# Nanobody design against p53 and DNA damage-regulated protein 1

A tryptophan on a β-strand, with helices nearby, is the landmark of this site on p53 and DNA damage-regulated protein 1 from Polyphaga. All structures and binding outcomes here came from computed predictions, not measurements.

Target, possibly a single domain: MSGDLDKSIIYLTEVEKLGQDILTQKETKLQLSNAQNKFREAYRALQDCHERKTWLKVGSVYVQLPVEECRGILKEEIDKVTIDIDNLYENIKDNVSKLRDLEHLPGIEGFRLKPMTGKEADAIHKAYGFK

Starting nanobody: EVQLVESGGGLVQAGGFLRLSCELRGSILSDYAMAWFRQAPGKEREFVAGMDSDTDYAEFVKGRFTISRDNAKSTVYLQMSSLKPEDTAIYFCARLIFLASEGGISLVQYWGRGTQVTVSS

Folding the sequences together gives this model.
């Protein structure tokens, strides 16, 4: 009796953890996508800049750099964010796959747990944006 | 579109004070670091005061100028006191974009049109 309850709690905890991880990863990916758009906007704005130099803050110090060096810094930042976005995309796919594997585990009904219903799966799919 | 609109400049006698305002339009102020710069005739633009999580001041204004913000009004302020003729300049508001992977580097992305401050002796 307590072993059946313990296995039910472990299953529900794993499902909730994966769901939380997916939501966190999607939120982080959205934040990075927004930052990338801001960096691209700044990159284009500096392309149209008539001045040869612009200002940047490094720690507590304000210095001037040539606009082309500042555009280079933005390009590097855009590239780093792109890599992070791609990594999050792959991690989200992995966690979605793990969640689906938990849905199809044999013997779950033997613990008085039901596999996720089609309606529950649809709600999770809609909430987490897979399939 | 992003716009920075400065106001509050004018003519003031030495020892006086002014408060400059900079309204950020088209963006959420709390998302950005902001700064004030100034440019006297025939001179290069120079940093005056900046604000992100902390405040920074150029040495020549320390103790006399204070930067602050009101996120509800989307406005950054520069409170200037003990003004000197050397403070005569066009004052510009700037919005910066933070580059997290560069250890706290921020770039000036947008400038306002500036507001004239003239301090008579």
């Amino acid at each position: 009796m307590s072993g059946d309850l313990d296995k039910s709690i472990i299953y529900l905890t794993e499902v909730e953890k994966l769901g939380q991880d997916i939501l966190t990863q999607k939120e982080t990916k959205l934040q990075l996508s927004n930052a990338q758009n801001k960096f691209r906007e700044a990159y284009r704005a500096l392309q149209d800049c008539h001045e040869r130099k612009t200002w940047l803050k490094v720690g507590s110090v304000y210095v001037q750099l040539p606009v082309e060096e500042c555009r280079g810094i933005l390009k590097e930042e855009i590239d780093k964010v792109t890599i992070d976005i791609d990594n999050l995309y792959e991690n989200i796919k992995d966690n979605v796959s793990k969640l689906r594997d938990l849905e199809h585990l044999p013997g779950i009904e033997g613990f008085r747990l039901k596999p996720m219903t089609g309606k529950e799966a649809d709600a999770i799919h809609k909430a987490y944006g897979f399939k | 579109e992003v716009q920075l609109v400065e106001s509050g400049g004018g003519l003031v006698q030495a020892g006086g004070f002014l408060r400059l305002s900079c309204e950020l339009r088209g963006s959420i102020l709390s998302d950005y670091a902001m700064a004030w710069f100034r440019q006297a005739p025939g001179k290069e633009r120079e940093f005056v005061a900046g604000m992100d999580s902390d405040t920074d001041y150029a040495e020549f204004v320390k103790g006399r100028f204070t930067i602050s913000r009101d996120n509800a009004k989307s406005t950054v302020y520069l409170q200037m006191s003990s003004l000197k003729p050397e403070d005569t300049a066009i004052y510009f508001c700037a919005r910066l974009i933070f580059l997290a992977s560069e250890g706290g580097i921020s770039l000036v992305q947008y400038w306002g049109r500036g507001t004239q401050v003239t301090v008579s002796s």

Residues are numbered sequentially along each chain, not by an antibody scheme. Initially, the binder's CDR3 paired with the strand at target Trp55 and Lys57 and rested against the helices. Framework aromatics contacted target Trp55 and Tyr62, and CDR2 aspartates formed salt bridges with Lys57. Each variant was compared with the working design, the best up to that point.

## 1. Q109W

Binder Gln109, in CDR3, touched target Ala42. There was reason to expect stronger binding from Q109W, and it became the working design. The tryptophan covered target Glu41, Ala42, Ala45 and Leu46, probably because the small alanines leave room for a broad ring on this helix.

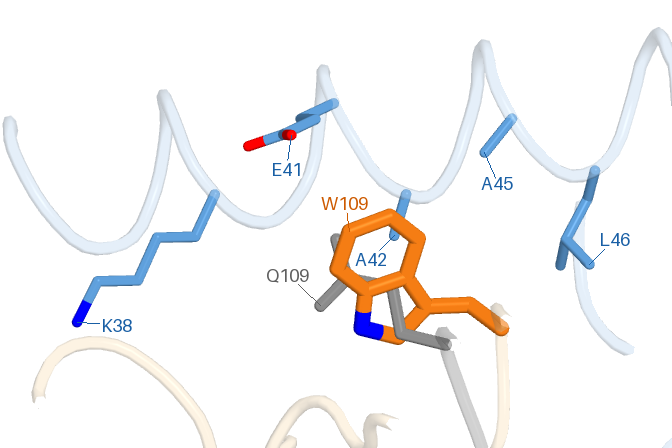
Q109W beside target Glu41, Ala42, Ala45 and Leu46, with the old side chain gray, the new one orange and the target blue. These views use one predicted model apiece and draw its polar contacts as dashes; the description keeps to bonds found in a majority of the models.

## 2. D31W

In CDR1, Asp31 made a salt bridge and a backbone hydrogen bond with target Lys38. When D31W was tried, modelled binding dropped, so aspartate stayed. The tryptophan hardly reached Lys38, apparently offering little in exchange for the charge pair.

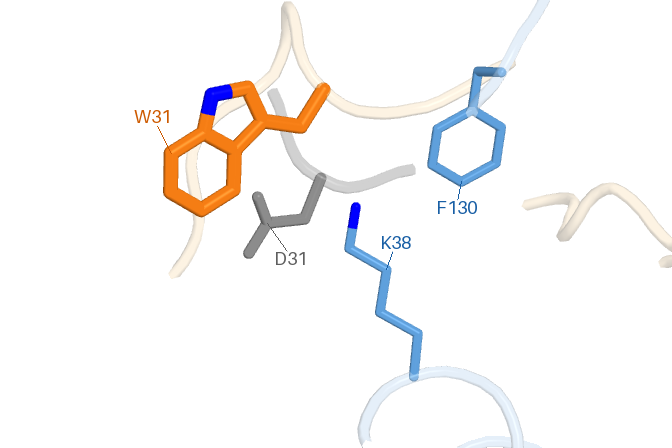
D31W with target Lys38 and Phe130.

## 3. S101G

Ser101 in CDR3 hydrogen-bonded to target Glu77. Making S101G sent predicted binding down, and it was dropped. Glycine only brushed Glu77; the lost bond and a looser loop may both have contributed.

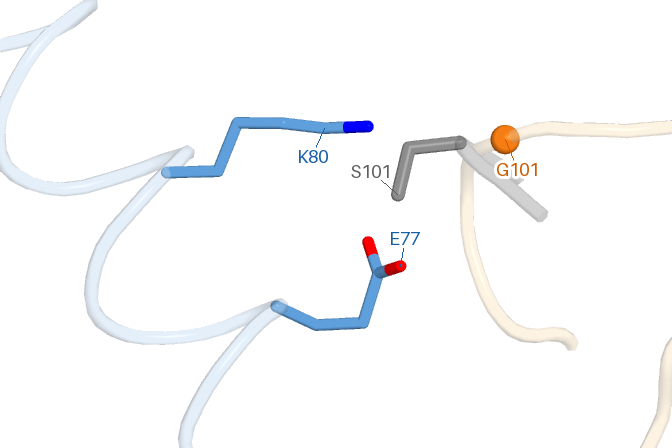
S101G with target Glu77 and Lys80.

## 4. V108A

Binder Val108 lay against target Trp55 and made backbone hydrogen bonds with Thr54 and Trp55. The V108A variant was predicted to bind worse and was set aside. No reliable bound arrangement emerged, although valine's strand preference and larger nonpolar surface plausibly mattered.

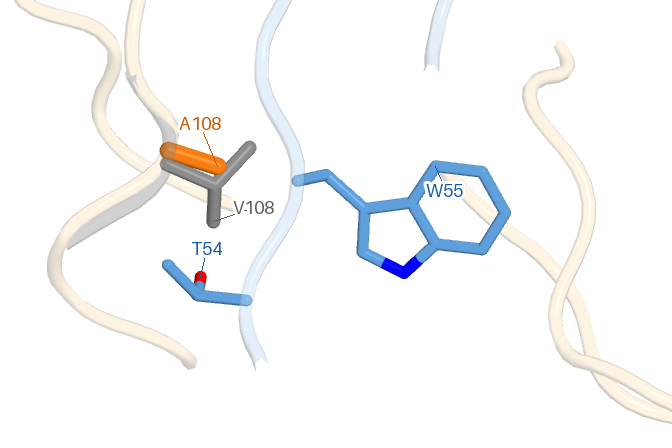
V108A with target Thr54 and Trp55.

## 5. G104A

Gly104 in CDR3 grazed target Lys57 and Gly59. For G104A, predicted binding was essentially unchanged, and glycine was retained. Alanine made the same marginal contacts, suggesting that the methyl neither clashed nor found anything to fill.

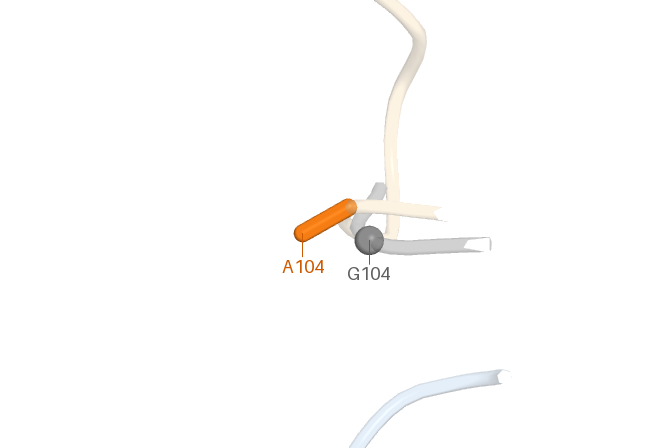
G104A, with no target residue close enough to draw.

## 6. A100H

Binder Ala100 made only glancing contact with target Glu77. Weaker binding was expected from A100H, which was not kept. Histidine skimmed target Ala35, Phe39 and Glu77, while binder Gly104 gained a backbone bond to target Gly59. The ring may have shifted the loop without settling into a contact itself.

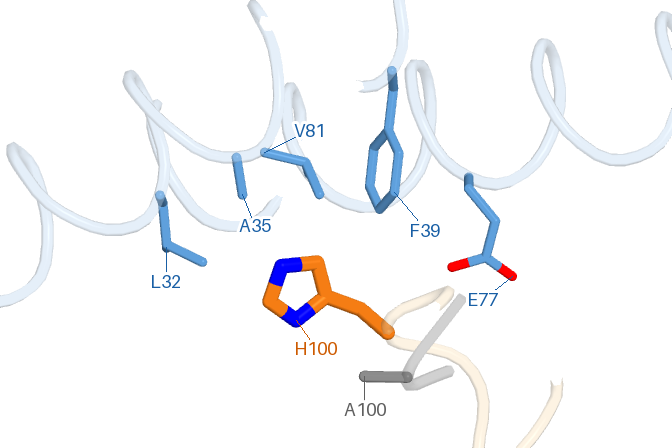
A100H with target Ala35, Phe39 and Glu77.

## 7. L99R

Leu99 in CDR3 nestled against target Phe39 and Glu77. With L99R, modelled binding fell sharply, so leucine remained. The complex could not be placed with confidence. Despite the nearby glutamate, a charged group probably suited the nonpolar surface around Phe39 poorly.

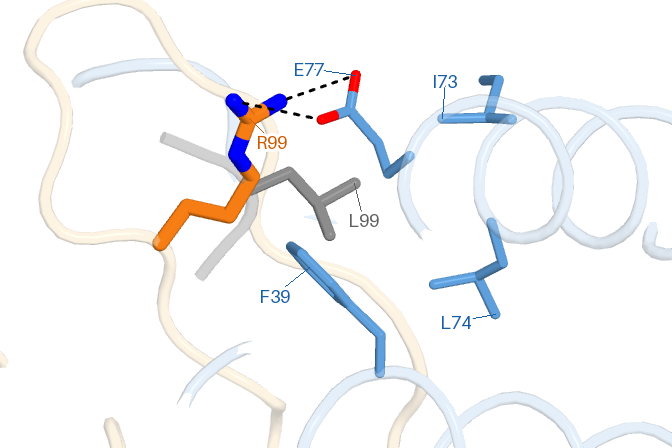
L99R with target Phe39, Leu74 and Glu77.

## 8. E102S

Binder Glu102 formed a salt bridge with target Lys80 but sat close to the like charges of Glu76 and Glu77. Making E102S raised predicted binding, and it joined the working design. Serine hydrogen-bonded to Glu77, and binder Ala100 and Ser101 gained backbone bonds to Glu77 and Lys80, respectively. Relief of repulsion likely let the loop settle against the helix.

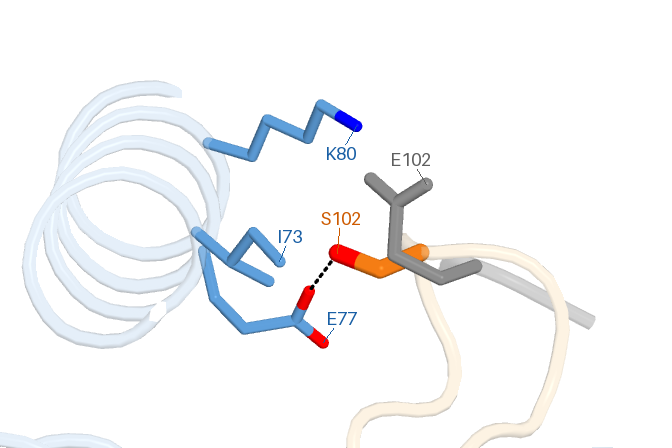
E102S with target Ile73, Glu77 and Lys80.

## 9. S102D

The binder's new Ser102 held target Glu77 through side-chain and backbone hydrogen bonds. The S102D variant was predicted to bind far worse and was rejected. Aspartate restored the Lys80 salt bridge but put negative charge beside Glu77, and the backbone bonds from binder residues 100 and 101 vanished. Repulsion again seemed to outweigh the bridge.

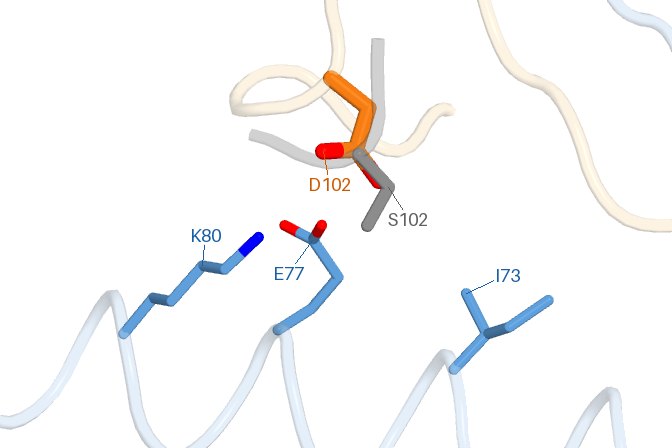
S102D with target Ile73, Glu77 and Lys80.

## 10. W109Q

Binder Trp109 spanned target Glu41, Ala42, Ala45 and Leu46. For the reversion W109Q, the predicted direction was downward, so tryptophan stayed. Glutamine reached only Ala42, and binder Val108 lost its bond to target Thr54. Binder Tyr110 picked up contacts with Glu41 and Ala45, apparently too little to compensate.

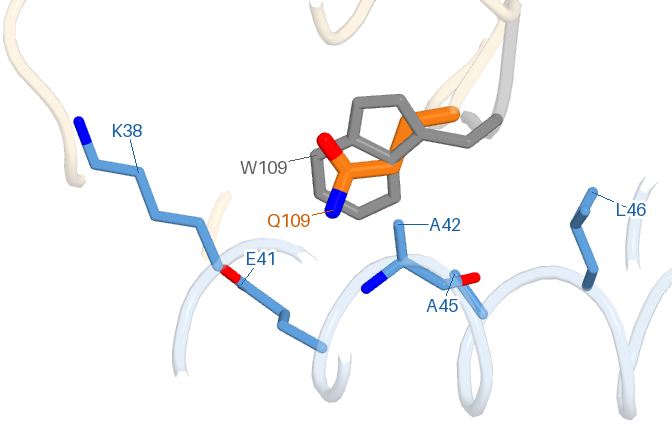
W109Q with target Glu41, Ala42, Ala45 and Leu46.

## 11. W109L

W109L replaced the same binder ring, lying across the target helix from Glu41 to Leu46, with leucine. Much weaker binding was expected, and the mutation was discarded. Leucine touched only Ala42, suggesting that breadth mattered more than hydrophobicity alone. The contacts did not clearly explain why it cost more than glutamine.

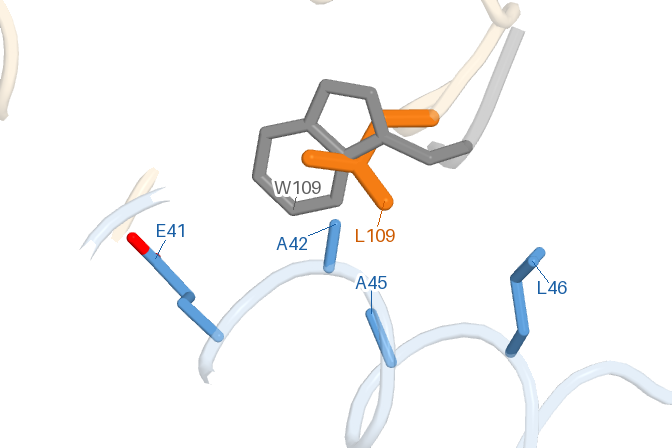
W109L with target Glu41, Ala42, Ala45 and Leu46.

## 12. A100N

Binder Ala100 now made a backbone hydrogen bond to target Glu77. When A100N was tried, modelled binding declined, and alanine was kept. The bond survived, so the contacts left the decline unexplained. Together with the histidine result, it hinted that a small side chain suits this position.

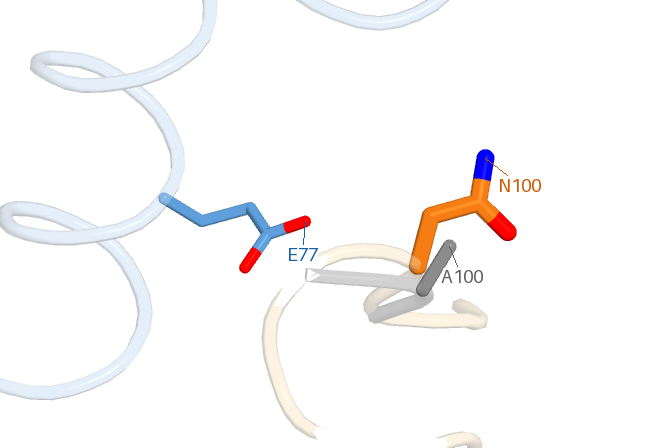
A100N with target Glu77.

## 13. S102T

S102T added a methyl to the binder serine hydrogen-bonded to target Glu77. Predicted binding stayed about level, and serine remained. Threonine preserved the bonds and also touched target Ile73, so a small, neutral hydroxyl side chain appeared sufficient.

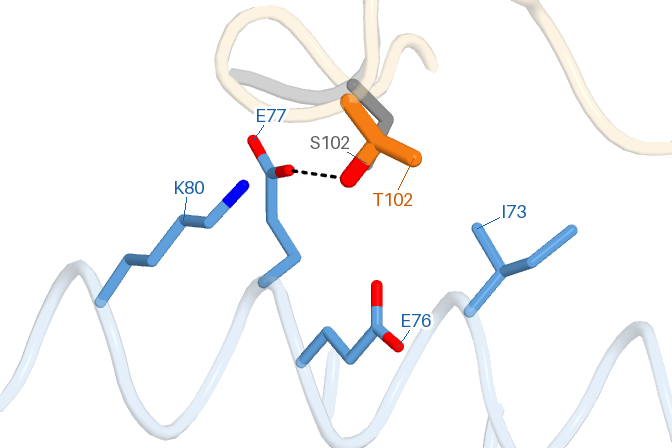
S102T with target Ile73, Glu76, Glu77 and Lys80.

## 14. S101R

Binder Ser101 touched target Lys80 and made backbone bonds to Glu77 and Lys80. The S101R variant was predicted to bind better and was carried forward. Arginine kept those bonds, lay along Glu77, Lys80 and Val81, and formed a salt bridge with target Asp84. Its length and charge probably let it use helix surface beyond the reach of serine or glycine.

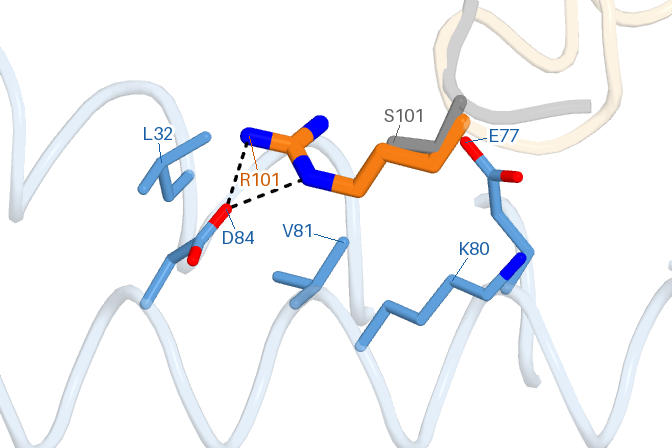
S101R with target Glu77, Lys80, Val81 and Asp84.

## 15. I97Y

Ile97 in CDR3 fitted against target Lys38, Phe39 and Ala42. For I97Y, predicted binding went steeply downward, and isoleucine stayed. No dependable model of the complex was obtained; tyrosine may have been too bulky for this space.

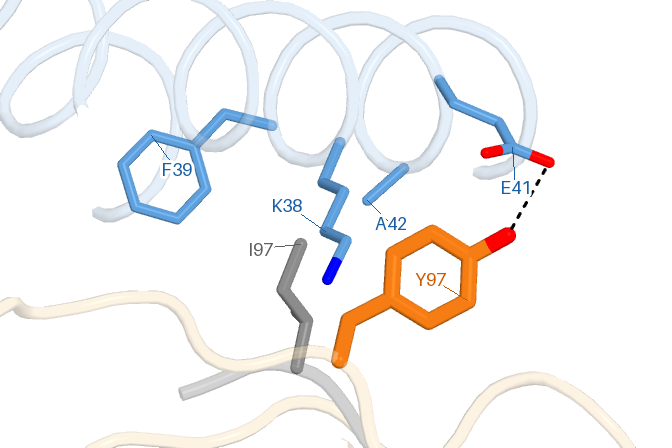
I97Y with target Lys38, Phe39, Glu41 and Ala42.

## 16. L107Y

Binder Leu107 sat among target Leu56, Cys70 and Leu74, between strand and helix. There was reason to expect far weaker binding from L107Y, which was dropped. The binding arrangement became uncertain, perhaps because this nonpolar hollow could not accept a long ring with a polar tip.

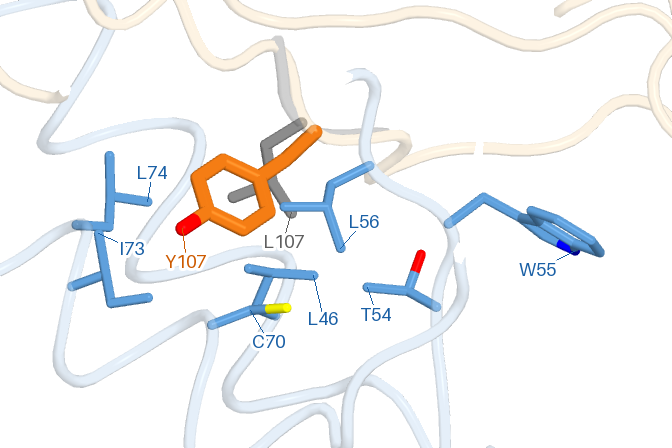
L107Y with target Leu56, Cys70 and Leu74.

## 17. Y110H

Tyr110 in CDR3 had no persistent contact with the target in the working design. With Y110H, modelled binding rose, and the mutation was adopted. Histidine made no lasting contact either, and binder Tyr32 lost its contact with target Lys38. The contacts did not account for the gain.

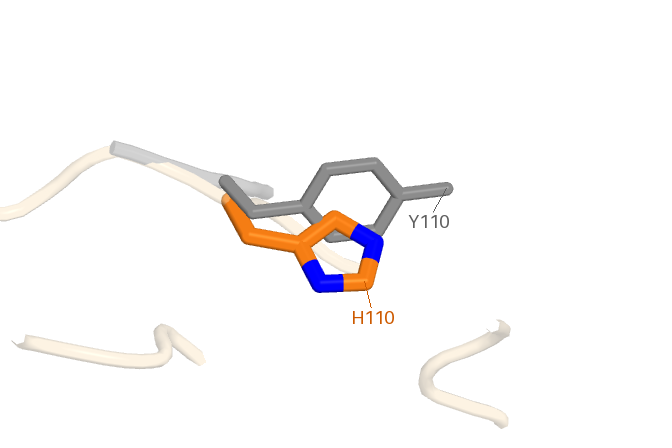
Y110H, with no target residue close enough to draw.

## 18. V108A

V108A was repeated on the updated working design, where binder Val108 still lay on target Trp55 and bonded to the strand. Predicted binding went down, so valine stayed. This time the backbone bonds to Thr54 and Trp55 visibly persisted, but the packing against Trp55 disappeared, as did binder Phe37's contact with target Tyr62. Valine therefore seemed to contribute beyond backbone pairing.

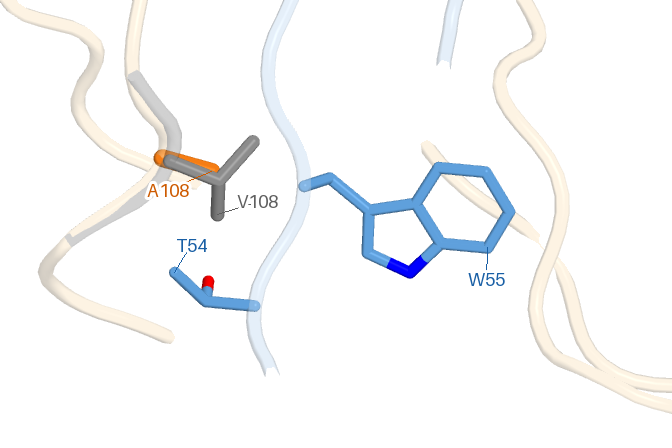
V108A in the updated design, with target Thr54 and Trp55.

## The resulting design

The best design overall carried S101R+E102S+Q109W+Y110H. It was predicted to bind far better than the starting nanobody, with a confidently modelled interface.

Final sequence: EVQLVESGGGLVQAGGFLRLSCELRGSILSDYAMAWFRQAPGKEREFVAGMDSDTDYAEFVKGRFTISRDNAKSTVYLQMSSLKPEDTAIYFCARLIFLARSGGISLVWHWGRGTQVTVSS

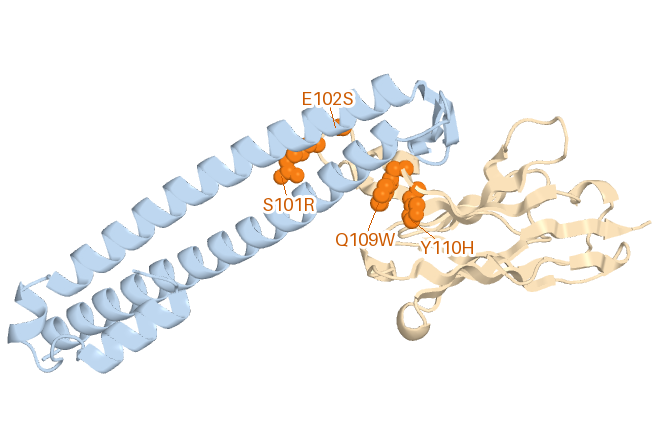
The whole final complex, with the target pale blue, the binder pale orange and the side chains that differ from the start as orange spheres.

## What this target wants

The predictions favored a CDR3 that paired with the target strand through binder Ser106 and Val108, with valine covering target Trp55. Aliphatic side chains suited binder positions 97, 99 and 107, facing target Phe39, Leu56 and Leu74, while a broad tryptophan at 109 suited the patch around target Ala42 and Ala45. Binder Phe37, Phe47 and Trp111 around the target's aromatics, and Asp52 and Asp56 at target Lys57, completed this region but were never varied.

On the polar surfaces, the models preferred binder Asp31 opposite target Lys38, arginine at 101 reaching target Asp84, and serine or threonine at 102 beside target Glu77. Alanine was the best residue tried at binder position 100, and histidine was favored at 110 for unclear reasons.

The binder changes to avoid, by these predictions, were acids at 102, tyrosine at 97 or 107, arginine at 99, tryptophan at 31, larger residues at 100, and smaller ones at 101, 108 or 109.